# Designing a small helical binder for a nitrogen fixation protein

The target is a bacterial nitrogen fixation protein, or possibly one domain of it.

Target sequence: MAEQLIAVAVANDGTIAAHAGRALQWQVYAILGEAAPCLAWTLDLTRFGCLHEWHVRGDGDRHPLHFVDIAVAASAGEGVRRRLQQRETELITTREADPIQAITAYLEGSLPKGLPHEKVACHSH

Its site combines strands carrying L5, A40 and W41, a helical stretch with P64 and F67, and loops bearing L32, R47, F48 and R62. The binder is a 92-residue helical miniprotein.

Starting design: MSEKEEKRLEFLEKFEKYLKKLDEILQEIENSKDKKEIKKKLEEYINILKELDKLSQKYQKYLLDEDLLEIYEVHAELHKEARKANKKIKRQ

Backbone model:
């Protein structure tokens, strides 16, 4: 129950990033028993491509986010959510801005729901 | 040799030593039926894993992309093994 890997998309200011598919910075927290969440590692997807880029390329190769149990962002597109779920990574959205607060609230069952996916951010112009 | 290459090789050597130790502990847990022994071994495993996570985070900027992807996968696998061991304690 409490032993999970939770990746949280983060913006430059350390708050939870707006879009899971476009986020390049993620913080992976380990939940080991009843201990507080511990930052286990950080992911800089600049080297690997964000989830959207991986999805569009369609190469099917491993992506760092396939290895975690839960991914957290403020919003996410349906395609990104579906692909993560196919690899057994649950995508959760929340309007909570702080990664630690979001993880704590999730574990307690009180996490605020996320925002609708912003269609302007998904357009290719 | 460049500083980046020296740091990469230093990390890979340390990483291998950590993996051997963690694997030894997992074998001891797998072979044990004593909940107290398993709990003690799991605490040791978790402490070493936290040390490895910190080391990997410190050195990741020196790694090749392929190395780093494998490191992420191994870290996730090592954490999953901690989950399995913890379930063994709670089930028994």
């Amino acid at each position: 129950m409490a032993e999970q890997l939770i990746a949280v998309a983060v913006a430059n200011d350390g708050t939870i990033a707006a879009h899971a598919g476009r986020a390049l910075q993620w913080q992976v927290y380990a939940i080991l028993g009843e201990a507080a969440p511990c930052l286990a590692w950080t992911l800089d997807l600049t080297r690997f491509g964000c989830l959207h880029e991986w999805h569009v390329r369609g190469d099917g190769d491993r992506h760092p986010l396939h290895f975690v149990d839960i991914a957290v962002a403020a919003s996410a597109g349906e395609g990104v959510r579906r692909r993560l779920q196919q690899r057994e990574t649950e995508l959760i959205t929340t309007r909570e801005a702080d990664p630690i607060q979001a993880i704590t609230a999730y574990l307690e069952g009180s996490l605020p729901k996320g925002l609708p996916h912003e269609k302007v951010a998904c357009h290719s112009h | 040799m460049s500083e980046k290459e020296e740091k990469r090789l230093e990390f890979l050597e340390k990483f291998e030593k950590y993996l051997k130790k963690l694997d030894e502990i997992l074998q001891e847990i797998e072979n044990s039926k004593d909940k107290k022994e398993i709990k003690k071994k799991l605490e040791e495993y978790i402490n070493i894993l936290k040390e490895l996570d910190k080391l990997s985070q410190k050195y990741q900027k020196y790694l090749l992309d392929e190395d780093l992807l494998e490191i992420y996968e191994v870290h996730a696998e090592l954490h999953k093994e901690a989950r399995k061991a913890n379930k063994k304690i709670k089930r028994q």

All structures and binding changes here are computed, and no measurement has confirmed them. Each variant is built on, and compared with, the best so far, called the working design. Mutations always refer to the binder.

## The third helix

Q: What does E77N do in the binder's third helix?

A: The prediction is essentially unchanged. Neither side chain makes steady contact with the target, which may be why the charge is dispensable.

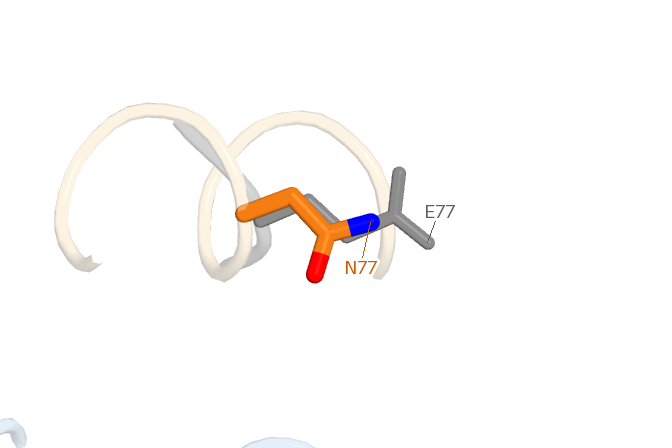
E77N, with no target residue near enough to draw; close-ups show the old side chain in gray, the new in orange and target residues in blue. The close-ups each come from a single predicted structure, whose polar contacts are dashed; the discussion ignores those that don't recur across predictions.

Q: How does H79V fare, two residues along?

A: It is expected to be a stronger binder and becomes the working design. Histidine rests on target L5, while valine touches both L5 and A30. A compact, nonpolar side chain plausibly suits these hydrophobic strand residues. Binder D53 and Q57 also gain hydrogen bonds to target T42.

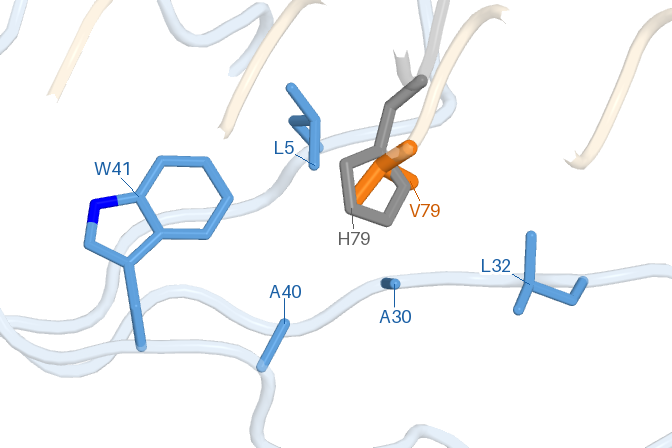
H79V beside target L5, A30 and W41.

Q: What about E73D/A76E?

A: The modelled interface deteriorates sharply. D73 keeps the salt bridge to target R62 but leaves F67, and binder Y72 loses F67 too. E76 touches that ring as alanine did, but brings a charge to a nonpolar surface. Either mutation could be responsible.

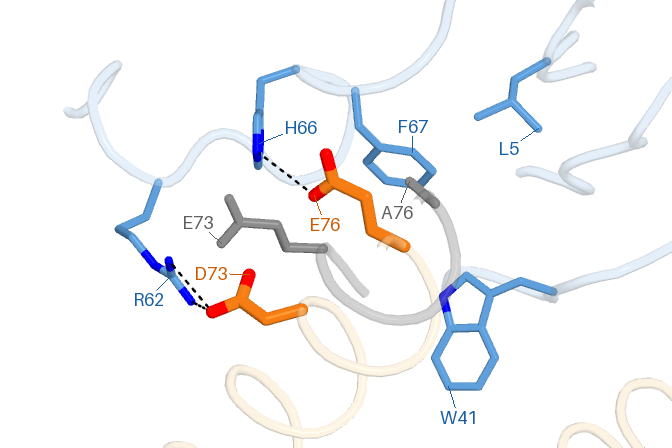
E73D/A76E near target R62, H66 and F67.

Q: How does Y72N/A76R compare?

A: It comes out far behind in the prediction. Tyrosine lies against target W41, L43, F48, P64 and F67, whereas asparagine offers only a hydrogen bond to the P64 backbone. R76 still touches F67. Lost hydrophobic packing is a likely cost, though this pair cannot separate the mutations.

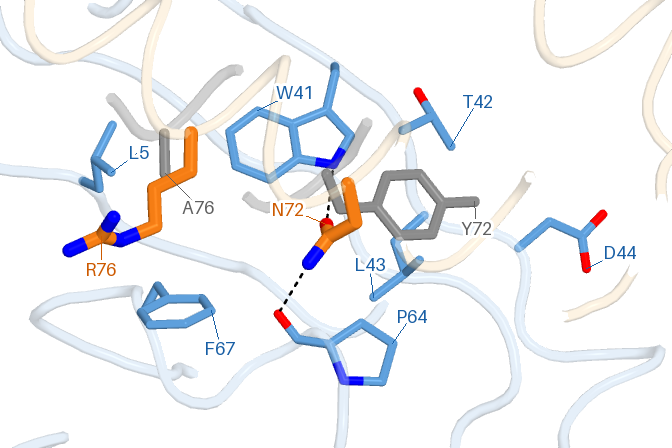
Y72N/A76R among target W41, L43, P64 and F67.

Q: Does K84R matter?

A: The score hardly moves. Both residues are positively charged, and neither holds a steady contact with the target.

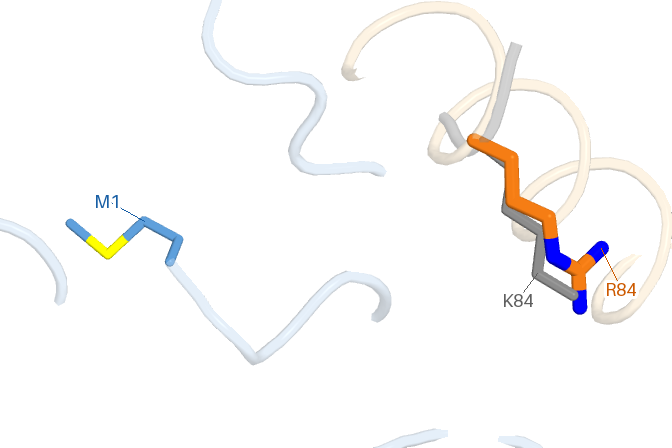
K84R with target M1.

Q: And K90N, near the binder's end?

A: It is computed to be neutral. Lysine only grazes target G33 and E34, and asparagine has no lasting contact, so little seems to be lost.

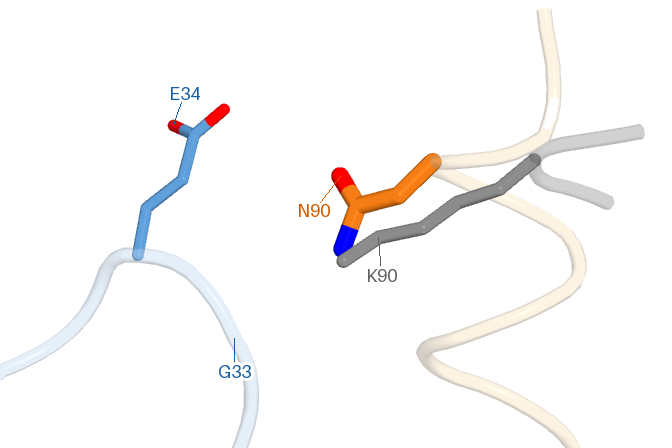
K90N near target G33 and E34.

Q: What follows from A76M/K84R?

A: The pair is computed to be unfavorable. Methionine keeps alanine's contact with target F67 and reaches W41, while binder Y72 loses W41. R84 remains off the interface and was neutral alone, so methionine is the likelier cause, perhaps by competing with Y72.

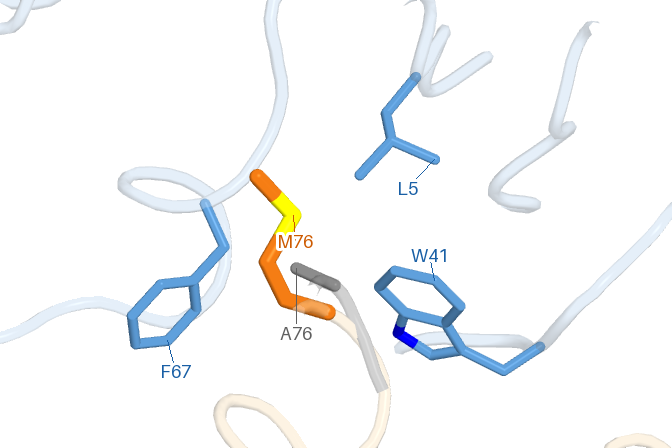
A76M beside target L5, W41 and F67.

Q: What does A76R do alone?

A: It comes out level in the prediction. Arginine adds target L5 to the F67 contact, while binder Y72 loses F48 and V79 loses A30. Position 76 can therefore accept a long side chain, which points to Y72N as the main problem in the earlier pair.

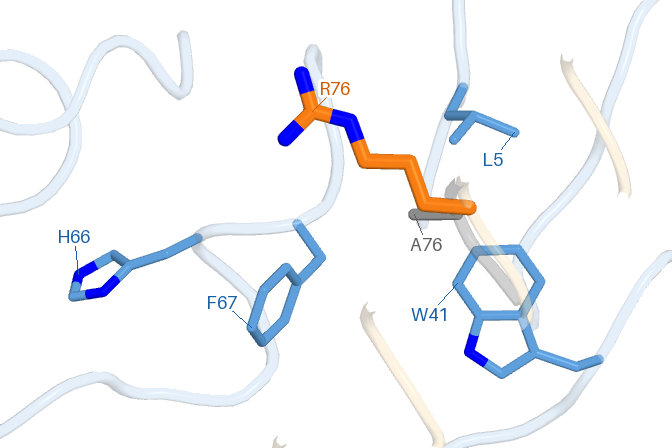
A76R among target L5, W41, H66 and F67.

## Around target W41 and F67

Q: How does D53G, in the second helix, turn out?

A: It is expected to be a weaker binder. Aspartate lies against target W41 and hydrogen-bonds to the T42 backbone, while glycine merely brushes A40. Losing that hold on the strand may explain the result, and glycine also tends to destabilize helices.

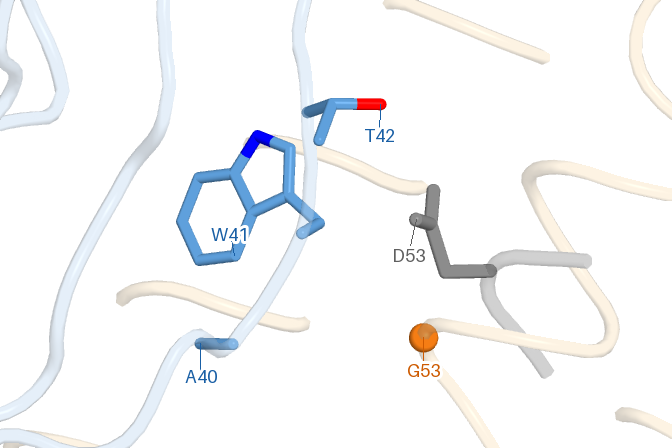
D53G opposite target A40, W41 and T42.

Q: What happens with E73D alone?

A: It is inferior by the score. Here aspartate keeps target F67 but loses the salt bridge to R62. In the earlier pair it did the reverse, suggesting that the shorter side chain struggles to reach both.

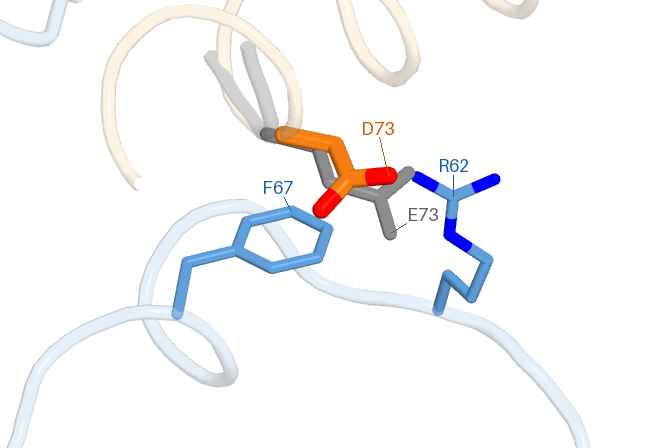
E73D with target R62 and F67.

Q: What is the effect of Y72M?

A: The modelled interface improves greatly, making this the working design. Methionine retains target W41, L43 and P64 but gives up F48 and F67. The binder shifts, bringing its L49 and K50 onto target L32 and moving D53 from W41 and T42 to A40. Unlike asparagine, methionine keeps the position hydrophobic, and its flexibility may let the helices settle better than a rigid ring allows.

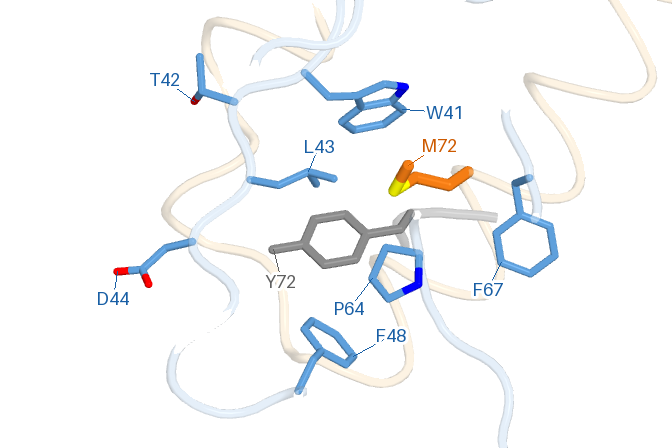
Y72M among target W41, L43, F48, P64 and F67.

Q: Where does L63Y/E73M lead?

A: It is expected to be a much weaker binder. L63, in a binder loop, skims target W41, and tyrosine finds no steady partner there. M73 keeps F67 but cannot form the R62 salt bridge. That loss echoes E73D, although the loop mutation may contribute too.

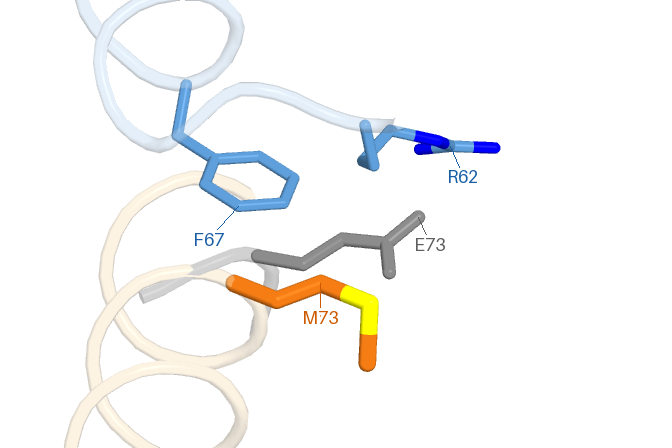
E73M beside target R62 and F67.

## The flanks, from target L32 to R47

Q: What does I46E do in the second helix?

A: The computed result is about the same. Glutamate touches target L32, as isoleucine did, and adds C38. The binder shifts, its F11 meeting target W41 and its D65 losing a salt bridge to R47. Gains and losses may cancel.

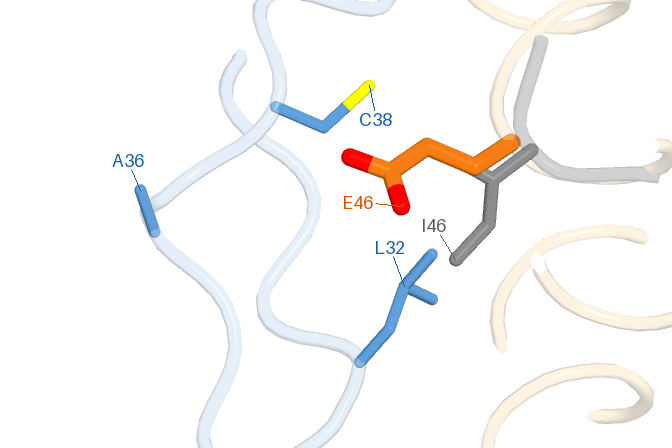
I46E near target L32, A36 and C38, with the old binder laid onto the new pose.

Q: And K50M, one turn along?

A: It is far inferior by the score. Lysine rests on target L32, but methionine meets C38 instead. As the binder shifts, its L49, S56 and Q57 lose target L32, W41 and L39, respectively, although D53 gains hydrogen bonds to T42. These exchanges do not clearly explain so large a drop.

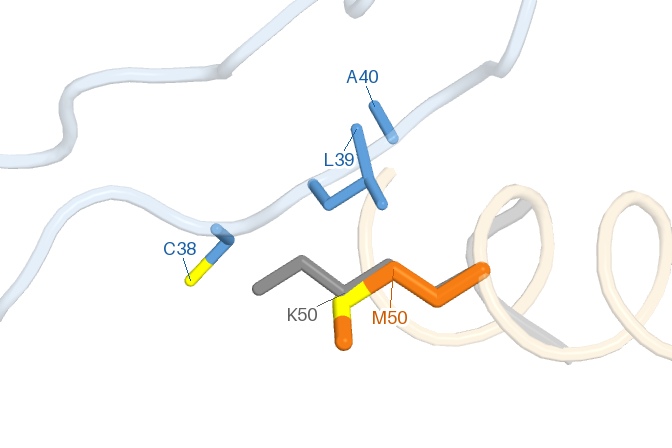
K50M by target C38, L39 and A40, with the old binder laid onto the new pose.

Q: What comes of D65E, early in the third helix?

A: It is computed to be strongly unfavorable. Aspartate pairs with target R47 and touches F48. Glutamate keeps F48, adds W54 and pairs with R57 and R62 instead, close to the like-charged D59. The binder shifts, and its L49 and K50 leave target L32. Repulsion and repositioning may outweigh the new salt bridges.

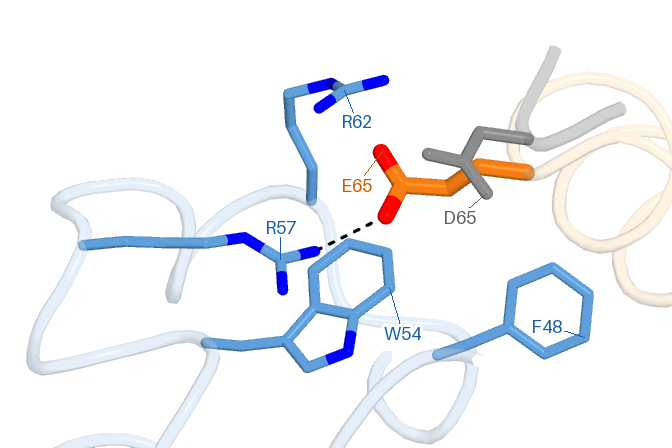
D65E among target F48, W54, R57 and R62, with the old binder laid onto the new pose.

## Across the strands and their neighbors

Q: How does Q57D/A76Q perform?

A: It comes out ahead in the prediction and is carried forward. Q57 touches target L39, whereas aspartate has no steady contact. Q76 preserves the packing against F67 and adds a hydrogen bond to its backbone, a plausible benefit of an uncharged amide. The binder shifts, its F11 meeting target W41 and its Y45 replacing L49 and K50 on L32. Neither mutation is tested alone, so the gain belongs to the pair.

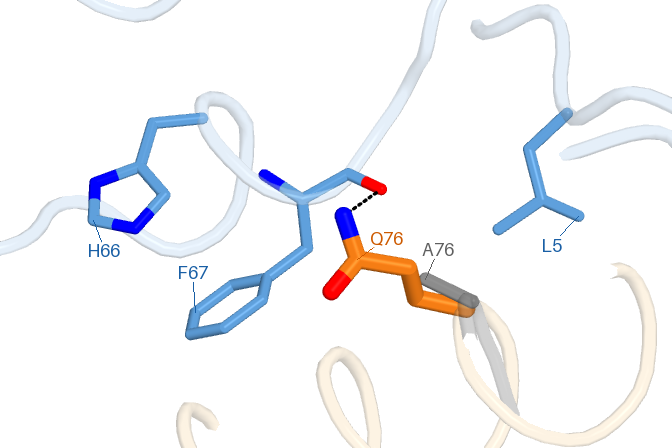
A76Q beside target L5, H66 and F67.

Q: Does A82N make a difference?

A: The prediction holds steady. Alanine only just reaches target E3 and L32, while asparagine settles against L32. A polar side chain probably gains little from a leucine.

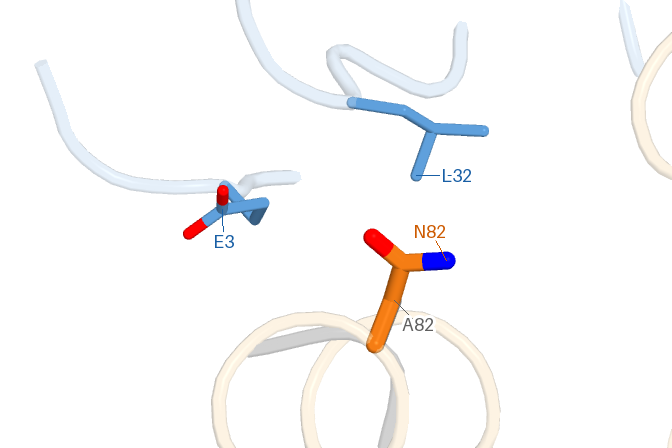
A82N near target E3 and L32.

Q: What about L52V?

A: It is roughly tied by the score. Leucine lightly touches target A40 and W41, and valine sits more firmly against W41. Both are hydrophobic, and the added contact brings no clear predicted benefit.

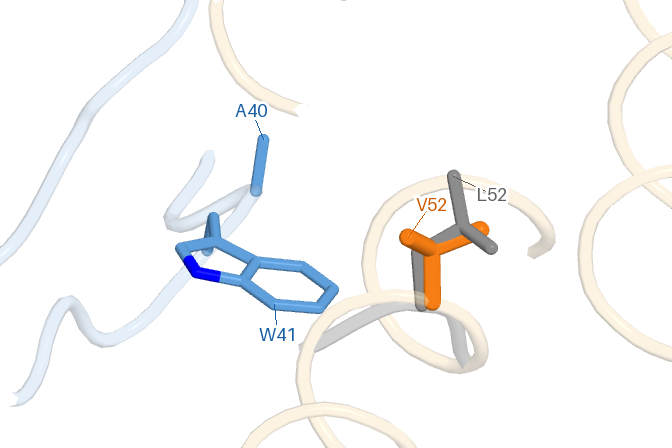
L52V beside target A40 and W41.

Q: What results from F11M/M72Y?

A: The modelled interface deteriorates badly. In the first helix, F11 rests on target W41, which M11 no longer holds. Tyrosine at 72 keeps P64 and F67 and trades V28 for W41 and L43. The binder shifts, and its Y45 and L49 lose target L32 and C38. This agrees with the earlier preference for methionine at 72, but losing F11 may also matter.

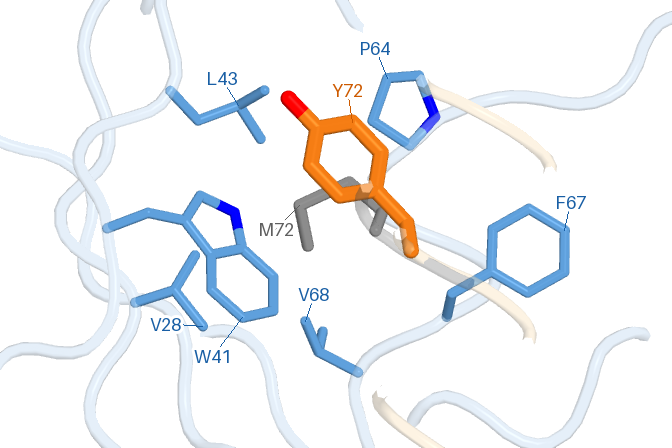
M72Y among target V28, W41, L43, P64 and F67.

## What this target wants

The best design overall carries Q57D/Y72M/A76Q/H79V. It is far superior to the start by the score, and its interface is predicted with confidence.

Final design: MSEKEEKRLEFLEKFEKYLKKLDEILQEIENSKDKKEIKKKLEEYINILKELDKLSDKYQKYLLDEDLLEIMEVHQELVKEARKANKKIKRQ

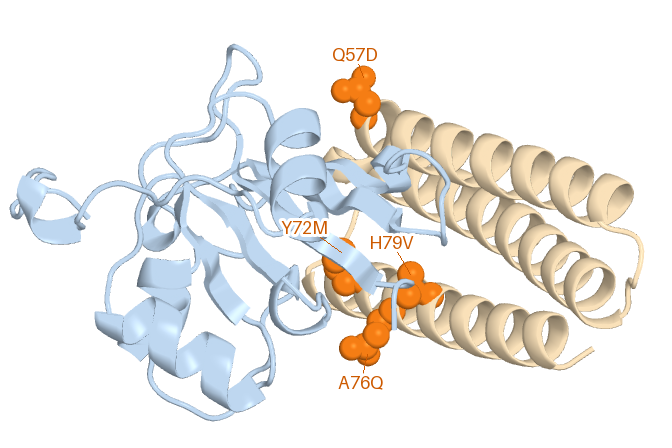
The final complex, with the target pale blue, the binder pale orange and side chains that differ from the start as orange spheres.

The predictions favor hydrophobic side chains of suitable shape on the third helix: flexible methionine at 72, finally against target V28, P64 and F67, and compact valine at 79, against L5. Binder L68 and L69 cover target F48 and P64, while F11, I71 and H75 meet W41, though these contributions are not tested individually.

Polar contacts with the target's backbone complement this packing. Aspartate is favored over glycine at binder position 53, beside target T42. Glutamine at 76, adopted together with D57, bonds to the backbone of target F67. The predictions also favor keeping binder K50, D65 and E73, although the latter two hold no salt bridge in the final model.

The changes to avoid, by the same predictions, are shortening E73, lengthening D65, placing methionine at 50 and returning to tyrosine at 72. Asparagine at 72, methionine at 73, and glutamate or methionine at 76 are suspect, but appear only in pairs. Binder positions 46, 52, 77, 82, 84 and 90 tolerate the substitutions tried. Extra contacts alone do not ensure stronger predicted binding, so each mutation is best judged by how the whole binder settles on the target.